Design review of a nanobody against a YCII-related domain-containing protein

The target is a YCII-related domain-containing protein, or possibly one domain of it.

Target sequence: MFVISLNYLVELERVDRAIPAHTAWLEENFADGVFLASGRKIPRTGGIILAAGVDRKELDRRLAADPFQTAGIAEYSVTEFEPSKFKTGLSLN

Starting nanobody, numbered sequentially along the chain: QVQLVESGGGLVQAGGSLRLSCAASGFTSNRRITWWYRQAPGKEREWVAAILSRTGKTWYADSVKGRFTISRDNAKNTVYLQMNSLKPEDTAVYYCNVLEFRGRPSSEHYWGQGTQVTVSA

Predicted complex (target, then binder):
């Protein structure tokens, strides 16, 4: 399981212009079941993605297609962990 | 081996139209994300439009909304960008960029070589 931390390298106006392209990328990776959760950091300096079901090599291939990476908008930090405990039926509604 | 072929660029007068194509012959699934990007001389590359091959859902940059339409033909593995009401500021090299999903454990990422669009006043 992976925690992906995005940090913006540019002003929020440039980030906002690319959000629709980034959203297309998020939507399909959620539909594929690899992305489990995502959200903005507080304060709004970047984002967090929780991912599973692929190895690190495959995750890196998917990250390379993110419009935020191809346009130089964000940099990524990836932490892998082995989950040992889960809250059954977790929902973030 | 998958190769993206962009076509449909050229010289057109302001107010005119062009249709760009991004085609590939080696895709093994219909589950893809396609983005169009453009880059004018001395400017940074900017995103223009996106489509999901699976659902047909689309997104557009504000600068092209109402003038450009992205569409797909899954049977031909082709994505189109219809560009209407062209302006000189649309002059750029246009690139297609594709992420293909090959089942959960595998994906591939492709760039086209670019096609020039020149809009004269």
């Amino acid at each position: 399981m992976f925690v992906i931390s995005l940090n913006y390298l540019v002003e929020l106006e440039r980030v906002d212009r690319a959000i629709p392209a980034h959203t297309a990328w998020l939507e399909e990776n959620f539909a594929d079941g690899v992305f489990l959760a995502s959200g903005r950091k507080i304060p709004r300096t970047g984002g967090i993605i929780l991912a599973a079901g692929v190895d690190r090599k495959e995750l890196d291939r998917r990250l390379a297609a993110d419009p935020f990476q191809t346009a130089g908008i964000a940099e990524y930090s990836v932490t892998e962990f082995e989950p040992s405990k889960f809250k059954t039926g977790l929902s973030l509604n | 081996q998958v190769q993206l072929v962009e076509s449909g660029g050229g010289l057109v007068q302001a107010g005119g139209s062009l249709r760009l194509s991004c085609a590939a012959s080696g895709f093994t699934s219909n589950r893809r994300i396609t983005w169009w990007y453009r880059q004018a001389p001395g400017k940074e590359r900017e995103w223009v439009a996106a489509i999901l091959s699976r659902t047909g859902k689309t997104w557009y940059a504000d600068s092209v909304k109402g003038r450009f339409t992205i569409s797909r033909d899954n049977a031909k593995n082709t994505v189109y960008l219809q560009m209407n009401s062209l302006k000189p500021e649309d002059t750029a090299v246009y690139y297609c960029n594709v992420l293909e999903f090959r089942g959960r454990p595998s994906s591939e990422h492709y760039w086209g070589q670019g096609t020039q669009v020149t809009v004269s006043a």

Every structure here, and every gain, loss or lack of change, is a computed estimate rather than a measurement.

Variant 1. Changing arginine 104 to valine and serine 107 to aspartate, both in CDR3, scores far below the starting design, the first incumbent. Originally the backbone of Arg104 hydrogen-bonds to target Arg62, while Ser107 bonds to target Glu58 and Arg61. The variant cannot be placed reliably, so its contacts are unknown. Aspartate plausibly suffers from replacing a hydroxyl with a negative charge beside target Glu58.

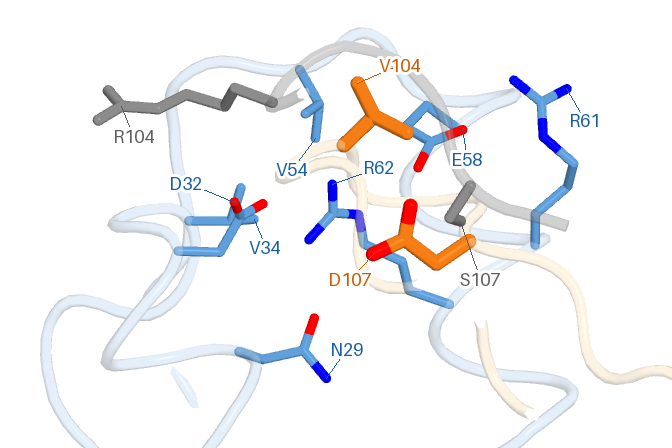
Arginine 104 to valine and serine 107 to aspartate, overlaid on the incumbent's pose near target Glu58, Arg61 and Arg62, with old side chains gray, new ones orange and target residues blue. Each close-up shows one of several predicted models, with close polar atoms joined by dashes; the description keeps to bonds found in a majority of the models.

Variant 2. With isoleucine 33 to aspartate in CDR1, plus serine 106 to asparagine and histidine 109 to tryptophan in CDR3, predicted binding is greatly reduced. No dependable complex emerges. The incumbent's Ile33 rests against target Ala24, Trp25 and Glu28, its His109 meets target Ala65, and its Ser106 is peripheral. A carboxylate in that partly greasy, partly acidic site at 33 may be costly, as may the bulk of tryptophan.

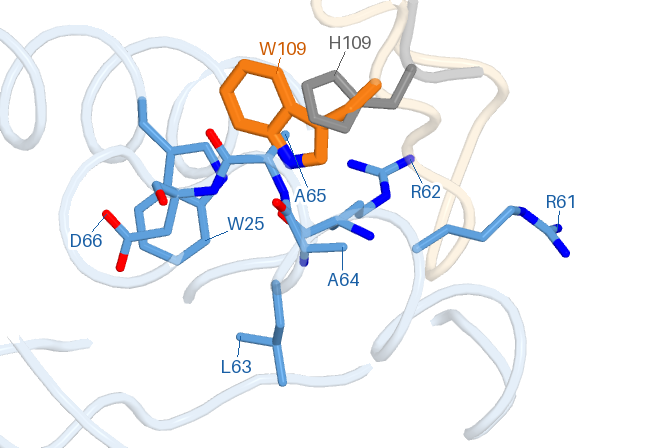
Histidine 109 to tryptophan, overlaid on the incumbent's pose near target Arg62, Ala64 and Ala65.

Variant 3. Arginine 31 to proline in CDR1, with leucine 52 to phenylalanine and arginine 54 to leucine in CDR2, is strongly disfavored by the calculation. The binding mode becomes uncertain. In the incumbent, Arg31 forms salt bridges with target Glu28 and Asp32, Arg54 also pairs with Glu28, and Leu52 touches target Ala24. Stripping positive charge from opposite this acidic helix is a likely cause.

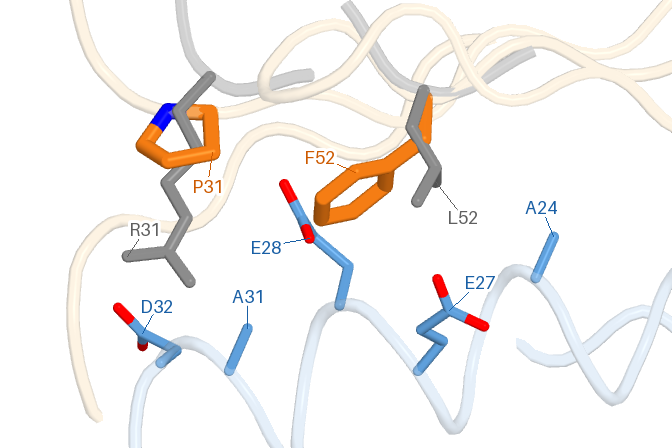
Arginine 31 to proline and leucine 52 to phenylalanine, overlaid on the incumbent's pose near target Ala24, Glu28 and Asp32.

Variant 4. Isoleucine 33 to threonine in CDR1 and proline 105 to threonine in CDR3 together score above the incumbent. The binder's Thr33 keeps target Ala24 but gives up Trp25 and Glu28, and its Leu52 leaves target Ala24. Position 105 only grazes the region around target Val54 and Glu58, before and after. These contacts do not explain the gain, though a smaller polar residue near the acidic helix, or a loop freed from proline, might help. Both edits are carried forward.

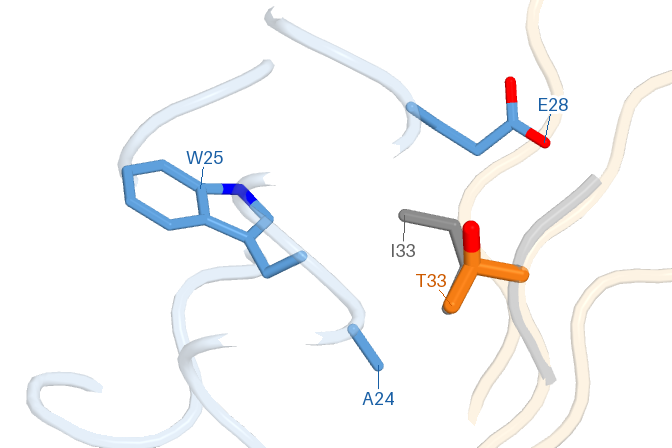
Isoleucine 33 to threonine, with target Ala24, Trp25 and Glu28.

Variant 5. The modelled interface deteriorates sharply with arginine 31 to glycine, threonine 105 to tyrosine and serine 107 to glycine, and no trustworthy pose results. The glycines remove the side chains that paired with target Glu28 and Asp32 and hydrogen-bonded to target Glu58. Weaker anchoring of both CDR1 and CDR3 could account for this, although the large tyrosine may contribute.

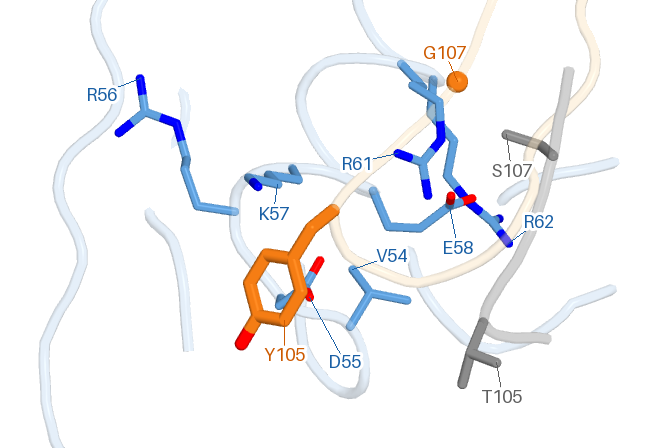
Serine 107 to glycine and threonine 105 to tyrosine, overlaid on the incumbent's pose near target Val54, Glu58 and Arg61.

Variant 6. Arginine 54 to alanine with arginine 104 to tyrosine is predicted to be deleterious. The binder's Ala54 cannot form the salt bridge to target Glu28. In the incumbent, Arg104 hydrogen-bonds to the backbone of target Asp32 and Gly33, and through its own backbone to target Arg62; tyrosine merely brushes Asp32 and Arg62. New packing of binder Thr105 on target Val54 apparently does not make up for the lost polar bonds.

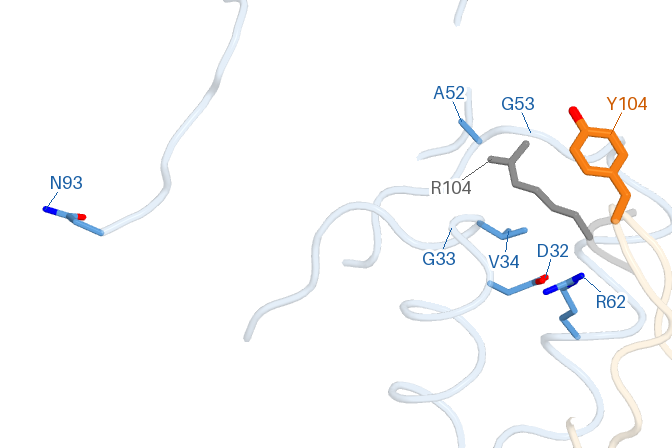
Arginine 104 to tyrosine, with target Asp32, Gly33, Val34 and Arg62.

Variant 7. Threonine 33 to asparagine, combined with glycine 103 to aspartate in CDR3, scores far below the incumbent. The model finds no convincing arrangement. The incumbent's Thr33 sits against target Ala24, and its Gly103 lies at the edge of target Asp32 and Arg62. Asparagine lacks threonine's methyl group, while aspartate could repel target Asp32 or strain a turn that needs glycine.

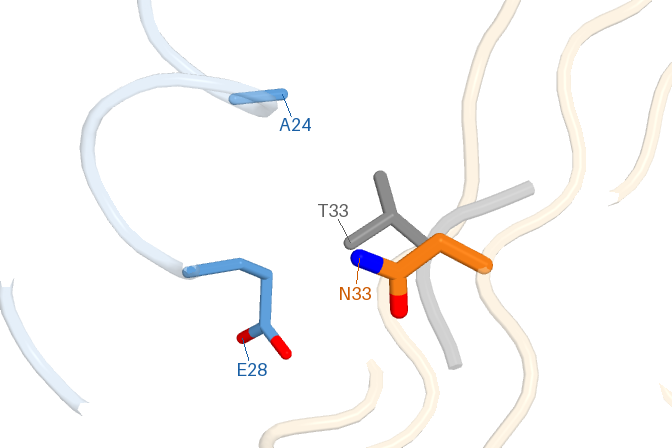
Threonine 33 to asparagine, with target Ala24 and Glu28.

Variant 8. Predicted binding is much reduced by threonine 105 to phenylalanine, serine 106 to aspartate and serine 107 to glutamate. The new contacts look attractive: binder Phe105 lies on target Val54 and Glu58 and makes a backbone bond to Arg61, and binder Glu107 forms a salt bridge with target Arg62. However, Ser107's bonds to target Glu58 and Arg61 are gone, and binder Trp35 leaves target Ala65. Added acids near target Glu58 may outweigh the gains.

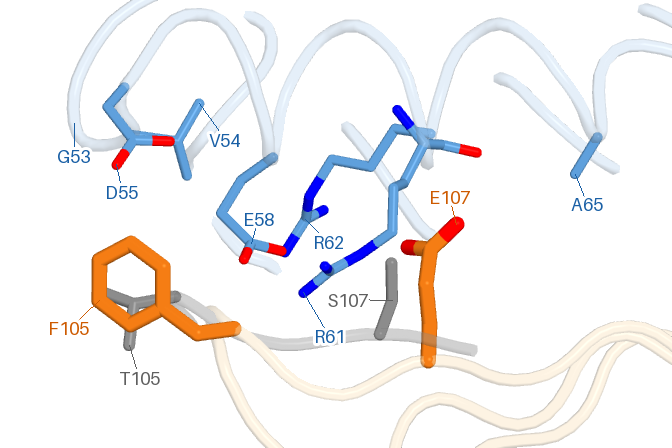
Serine 107 to glutamate and threonine 105 to phenylalanine, with target Val54, Glu58, Arg61 and Arg62.

Variant 9. The calculation heavily disfavors phenylalanine 101 to glycine with histidine 109 to phenylalanine, both in CDR3. The ring of Phe101 spans target Glu28, Asn29, Asp32 and Arg62, a site glycine leaves almost empty. The binder's Phe109 adds target Ala64 to the Ala65 contact and new hydrogen bonds appear elsewhere, but Arg54 loses its salt bridge to target Glu28. The missing ring is the likeliest culprit, since it bridges two target helices.

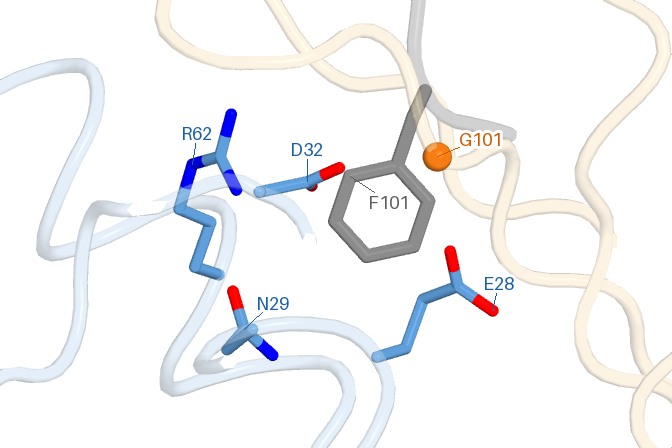
Phenylalanine 101 to glycine, with target Glu28, Asn29, Asp32 and Arg62.

Variant 10. Phenylalanine 101 to histidine, threonine 105 to proline and serine 106 to leucine are together predicted to be highly deleterious. The complex is too uncertain to read. Positions 105 and 106 have little contact in the incumbent, and proline is compatible with a confident pose in the starting design. Suspicion therefore falls mainly on the smaller, more polar ring opposite target Asn29 and Arg62.

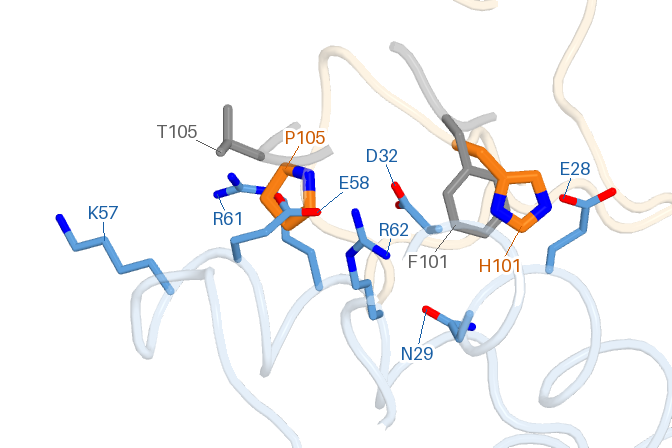
Phenylalanine 101 to histidine and threonine 105 to proline, overlaid on the incumbent's pose near target Asn29, Glu58 and Arg62.

Variant 11. With tryptophan 59 to valine in CDR2, phenylalanine 101 to histidine and arginine 104 to lysine, the modelled interface deteriorates severely. The incumbent's Trp59 covers target Pro20, Ala24 and Glu27; valine reaches only Pro20. Histidine trades broad packing for a hydrogen bond to target Asp32, and lysine keeps only the backbone bond to target Arg62. The binder's Trp35 also loses target Ala21. Shrinking the aromatic surface seems to loosen the hold on this helix.

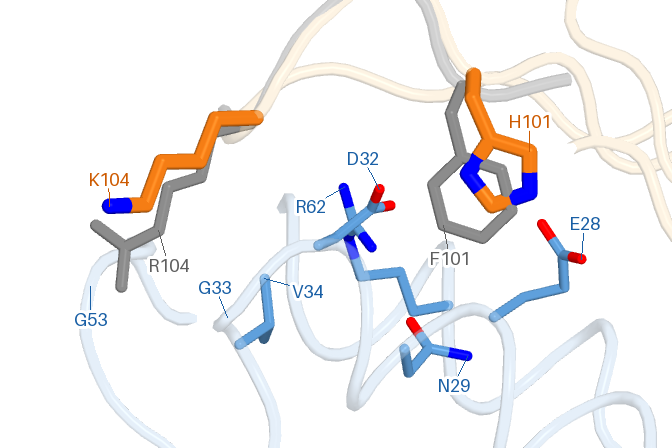
Arginine 104 to lysine and phenylalanine 101 to histidine, with target Asn29, Asp32, Gly33 and Arg62.

Variant 12. Arginine 54 to glycine, arginine 104 to lysine and serine 107 to glutamate score below the incumbent. Neither Gly54 nor Glu107 holds a lasting contact, so the salt bridge to target Glu28 and position 107's bonds to target Glu58 and Arg61 disappear. Lysine substitutes partly, bonding to target Asp32 and Arg62 and touching Val34, but missing Gly33. The Glu107 salt bridge of variant 8 does not recur, suggesting that it depends on the surrounding loop.

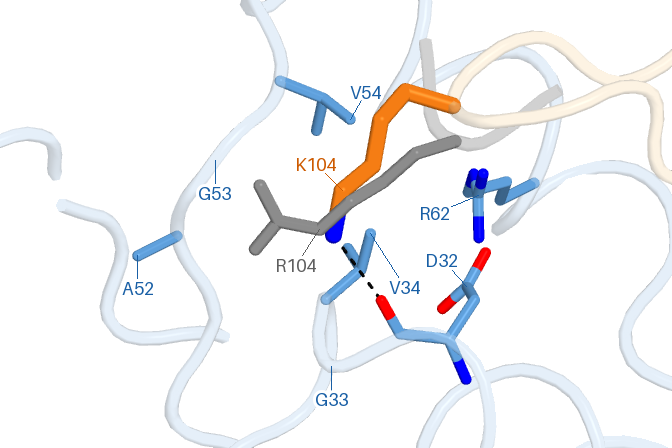
Arginine 104 to lysine, with target Asp32, Gly33, Val34 and Arg62.

Variant 13. Leucine 99 to tryptophan in CDR3, with phenylalanine 101 to tyrosine, greatly reduces predicted binding. No reliable placement is found. The incumbent's Leu99 fits against target Ala65, and its Phe101 already meets both helices. Both edits add bulk, so crowding is a reasonable inference, though tyrosine's own effect is unresolved.

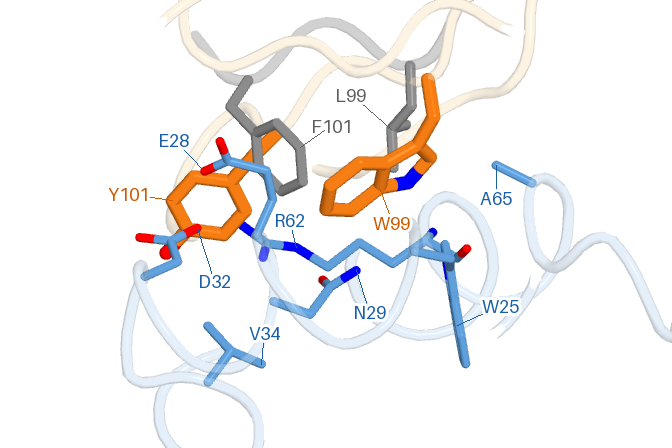
Phenylalanine 101 to tyrosine and leucine 99 to tryptophan, overlaid on the incumbent's pose near target Trp25, Asn29, Arg62 and Ala65.

Variant 14. Phenylalanine 101 to proline with serine 106 to methionine is strongly disfavored by the calculation. The pose is again undetermined. Proline cannot reproduce the aromatic reach from target Glu28 to Arg62, and it constrains the CDR3 backbone. This probably matters more than replacing Ser106, which only skims target Glu58 and Arg62.

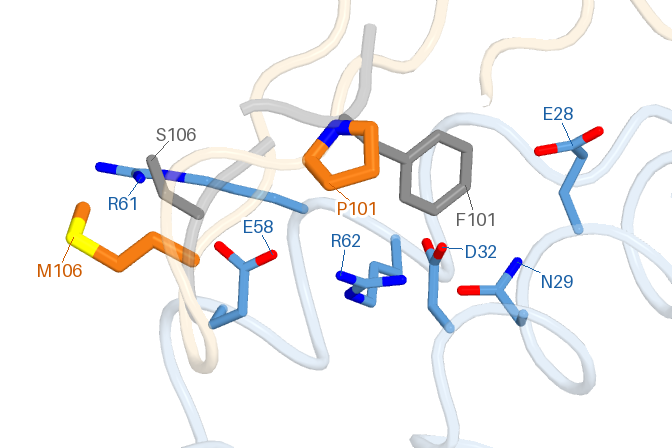
Phenylalanine 101 to proline and serine 106 to methionine, with target Glu28, Asn29, Glu58 and Arg62.

Variant 15. The modelled interface improves with leucine 52 to asparagine, serine 107 to threonine and histidine 109 to glutamate. Where Leu52 simply leaned on target Glu27 and Glu28, asparagine hydrogen-bonds to Glu28, a sensible match for an acidic surface. Threonine retains a hydroxyl, bonds to target Glu58 and Arg61, and adds packing on Arg62. Glutamate keeps the contact with target Ala65. The binder's Thr105 gains a backbone bond to target Arg61 and its Arg104 reaches target Val34, although its Trp35 leaves target Ala65 and its Arg31 nears the like-charged target Arg62. No edit can be credited alone, and all three are carried forward.

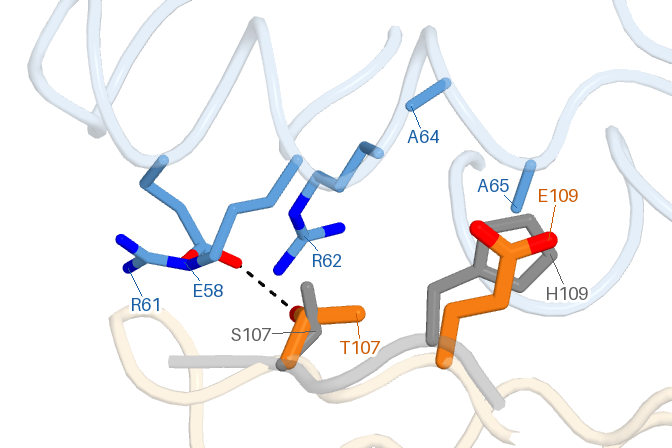
Serine 107 to threonine and histidine 109 to glutamate, with target Glu58, Arg61, Arg62 and Ala65.

Variant 16. Arginine 54 to leucine, tryptophan 59 to arginine and threonine 105 to tryptophan score far below the new incumbent. The model settles on no credible complex. Leucine cannot pair with target Glu28, and arginine, though suited to target Glu27, is probably a poor cover for Pro20 and Ala24. Tryptophan might also disturb the binder's backbone bond to target Arg61.

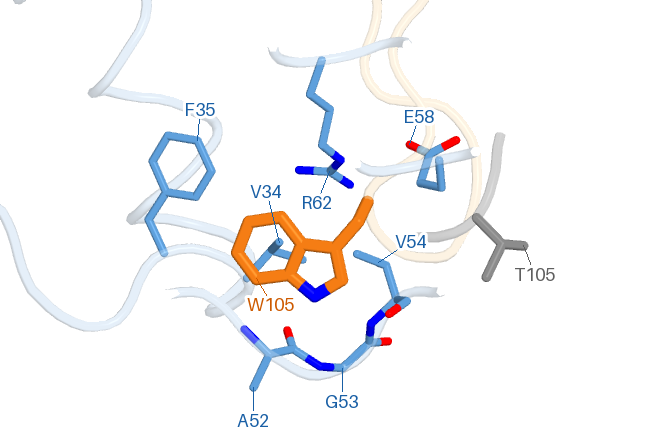
Threonine 105 to tryptophan, overlaid on the incumbent's pose near target Val54, Glu58 and Arg62.

Variant 17. Arginine 31 to tyrosine, phenylalanine 101 to aspartate and threonine 105 to valine are predicted to be very deleterious. The new contacts cannot be established. Losing Arg31 removes its proximity to target Arg62, but also its salt bridges to target Glu28 and Asp32. Aspartate replaces the ring packed on target Glu28, Asn29 and Arg62 with an acid, probably compounding the charge mismatch.

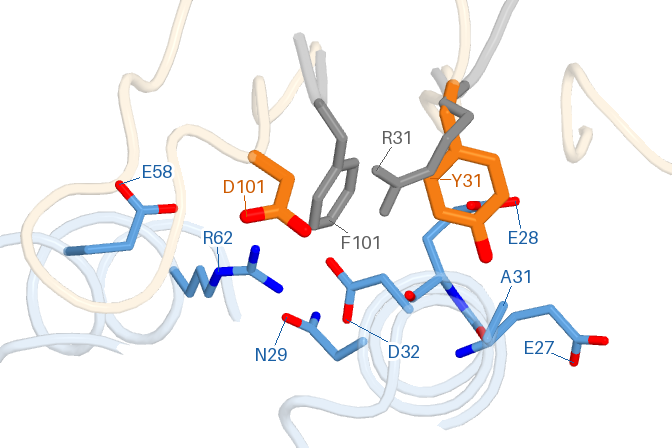
Phenylalanine 101 to aspartate and arginine 31 to tyrosine, overlaid on the incumbent's pose near target Glu28, Asp32 and Arg62.

Variant 18. With arginine 31 to tyrosine and, in CDR2, lysine 57 to aspartate, predicted binding is sharply reduced. No well-defined pose remains. The incumbent's Lys57 pairs with target Glu27, and its Arg31 with target Glu28 and Asp32. One positive charge is removed and the other reversed, which likely turns attraction to this acidic helix into repulsion.

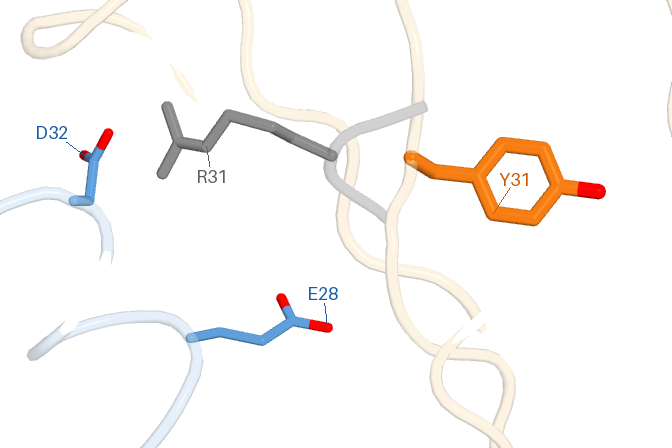
Arginine 31 to tyrosine, with target Glu28 and Asp32.

The best design overall is variant 15, which scores far above the start and has a confidently predicted interface. It carries isoleucine 33 to threonine, leucine 52 to asparagine, proline 105 to threonine, serine 107 to threonine and histidine 109 to glutamate.

Final sequence: QVQLVESGGGLVQAGGSLRLSCAASGFTSNRRTTWWYRQAPGKEREWVAAINSRTGKTWYADSVKGRFTISRDNAKNTVYLQMNSLKPEDTAVYYCNVLEFRGRTSTEEYWGQGTQVTVSA

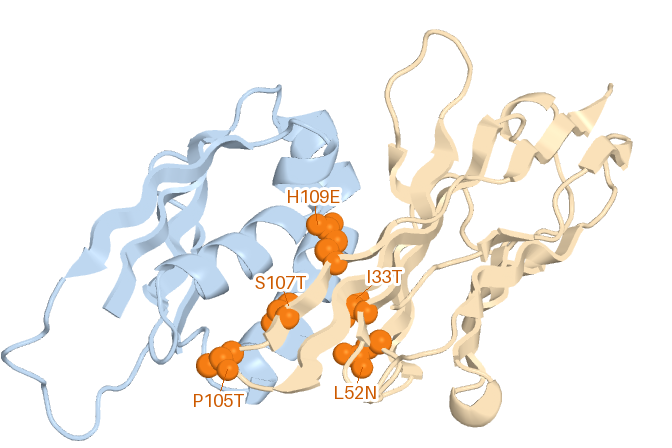
The whole final complex, with the target pale blue, the binder pale orange and side chains that differ from the start as orange spheres.

Every variant combines edits, so preferences at single positions are inferences. The predictions favor positive charge opposite target Glu27, Glu28 and Asp32, supplied by binder Arg31, Arg54 and Lys57, with a hydrogen-bond donor such as Asn52 alongside. They favor the binder's Trp59 over target Pro20 and Ala24, with a small Thr33 nearby, and Phe101 between target Asn29 and Arg62. Every variant that replaces Phe101 scores far lower.

Further along CDR3, the predictions favor Arg104 donating hydrogen bonds to the backbone of target Asp32 and Gly33, threonine at 105, and a small hydroxyl side chain at 107 for target Glu58. Binder Leu99 and Glu109 meet target Ala65. Other binder contacts are never edited, so their importance is untested: Trp35 and Trp47 around target Ala21, Tyr37 and Trp111 on target Thr70, and Glu44 with target Arg14.

The calculations argue against removing the binder's positive charges, shrinking its aromatics at 59 and 101, placing acids at 33, 57, 103, 106 or 107, and adding large rings at 99, 105 or 109. What they favor is modest polar edits around an intact set of charged and aromatic anchors.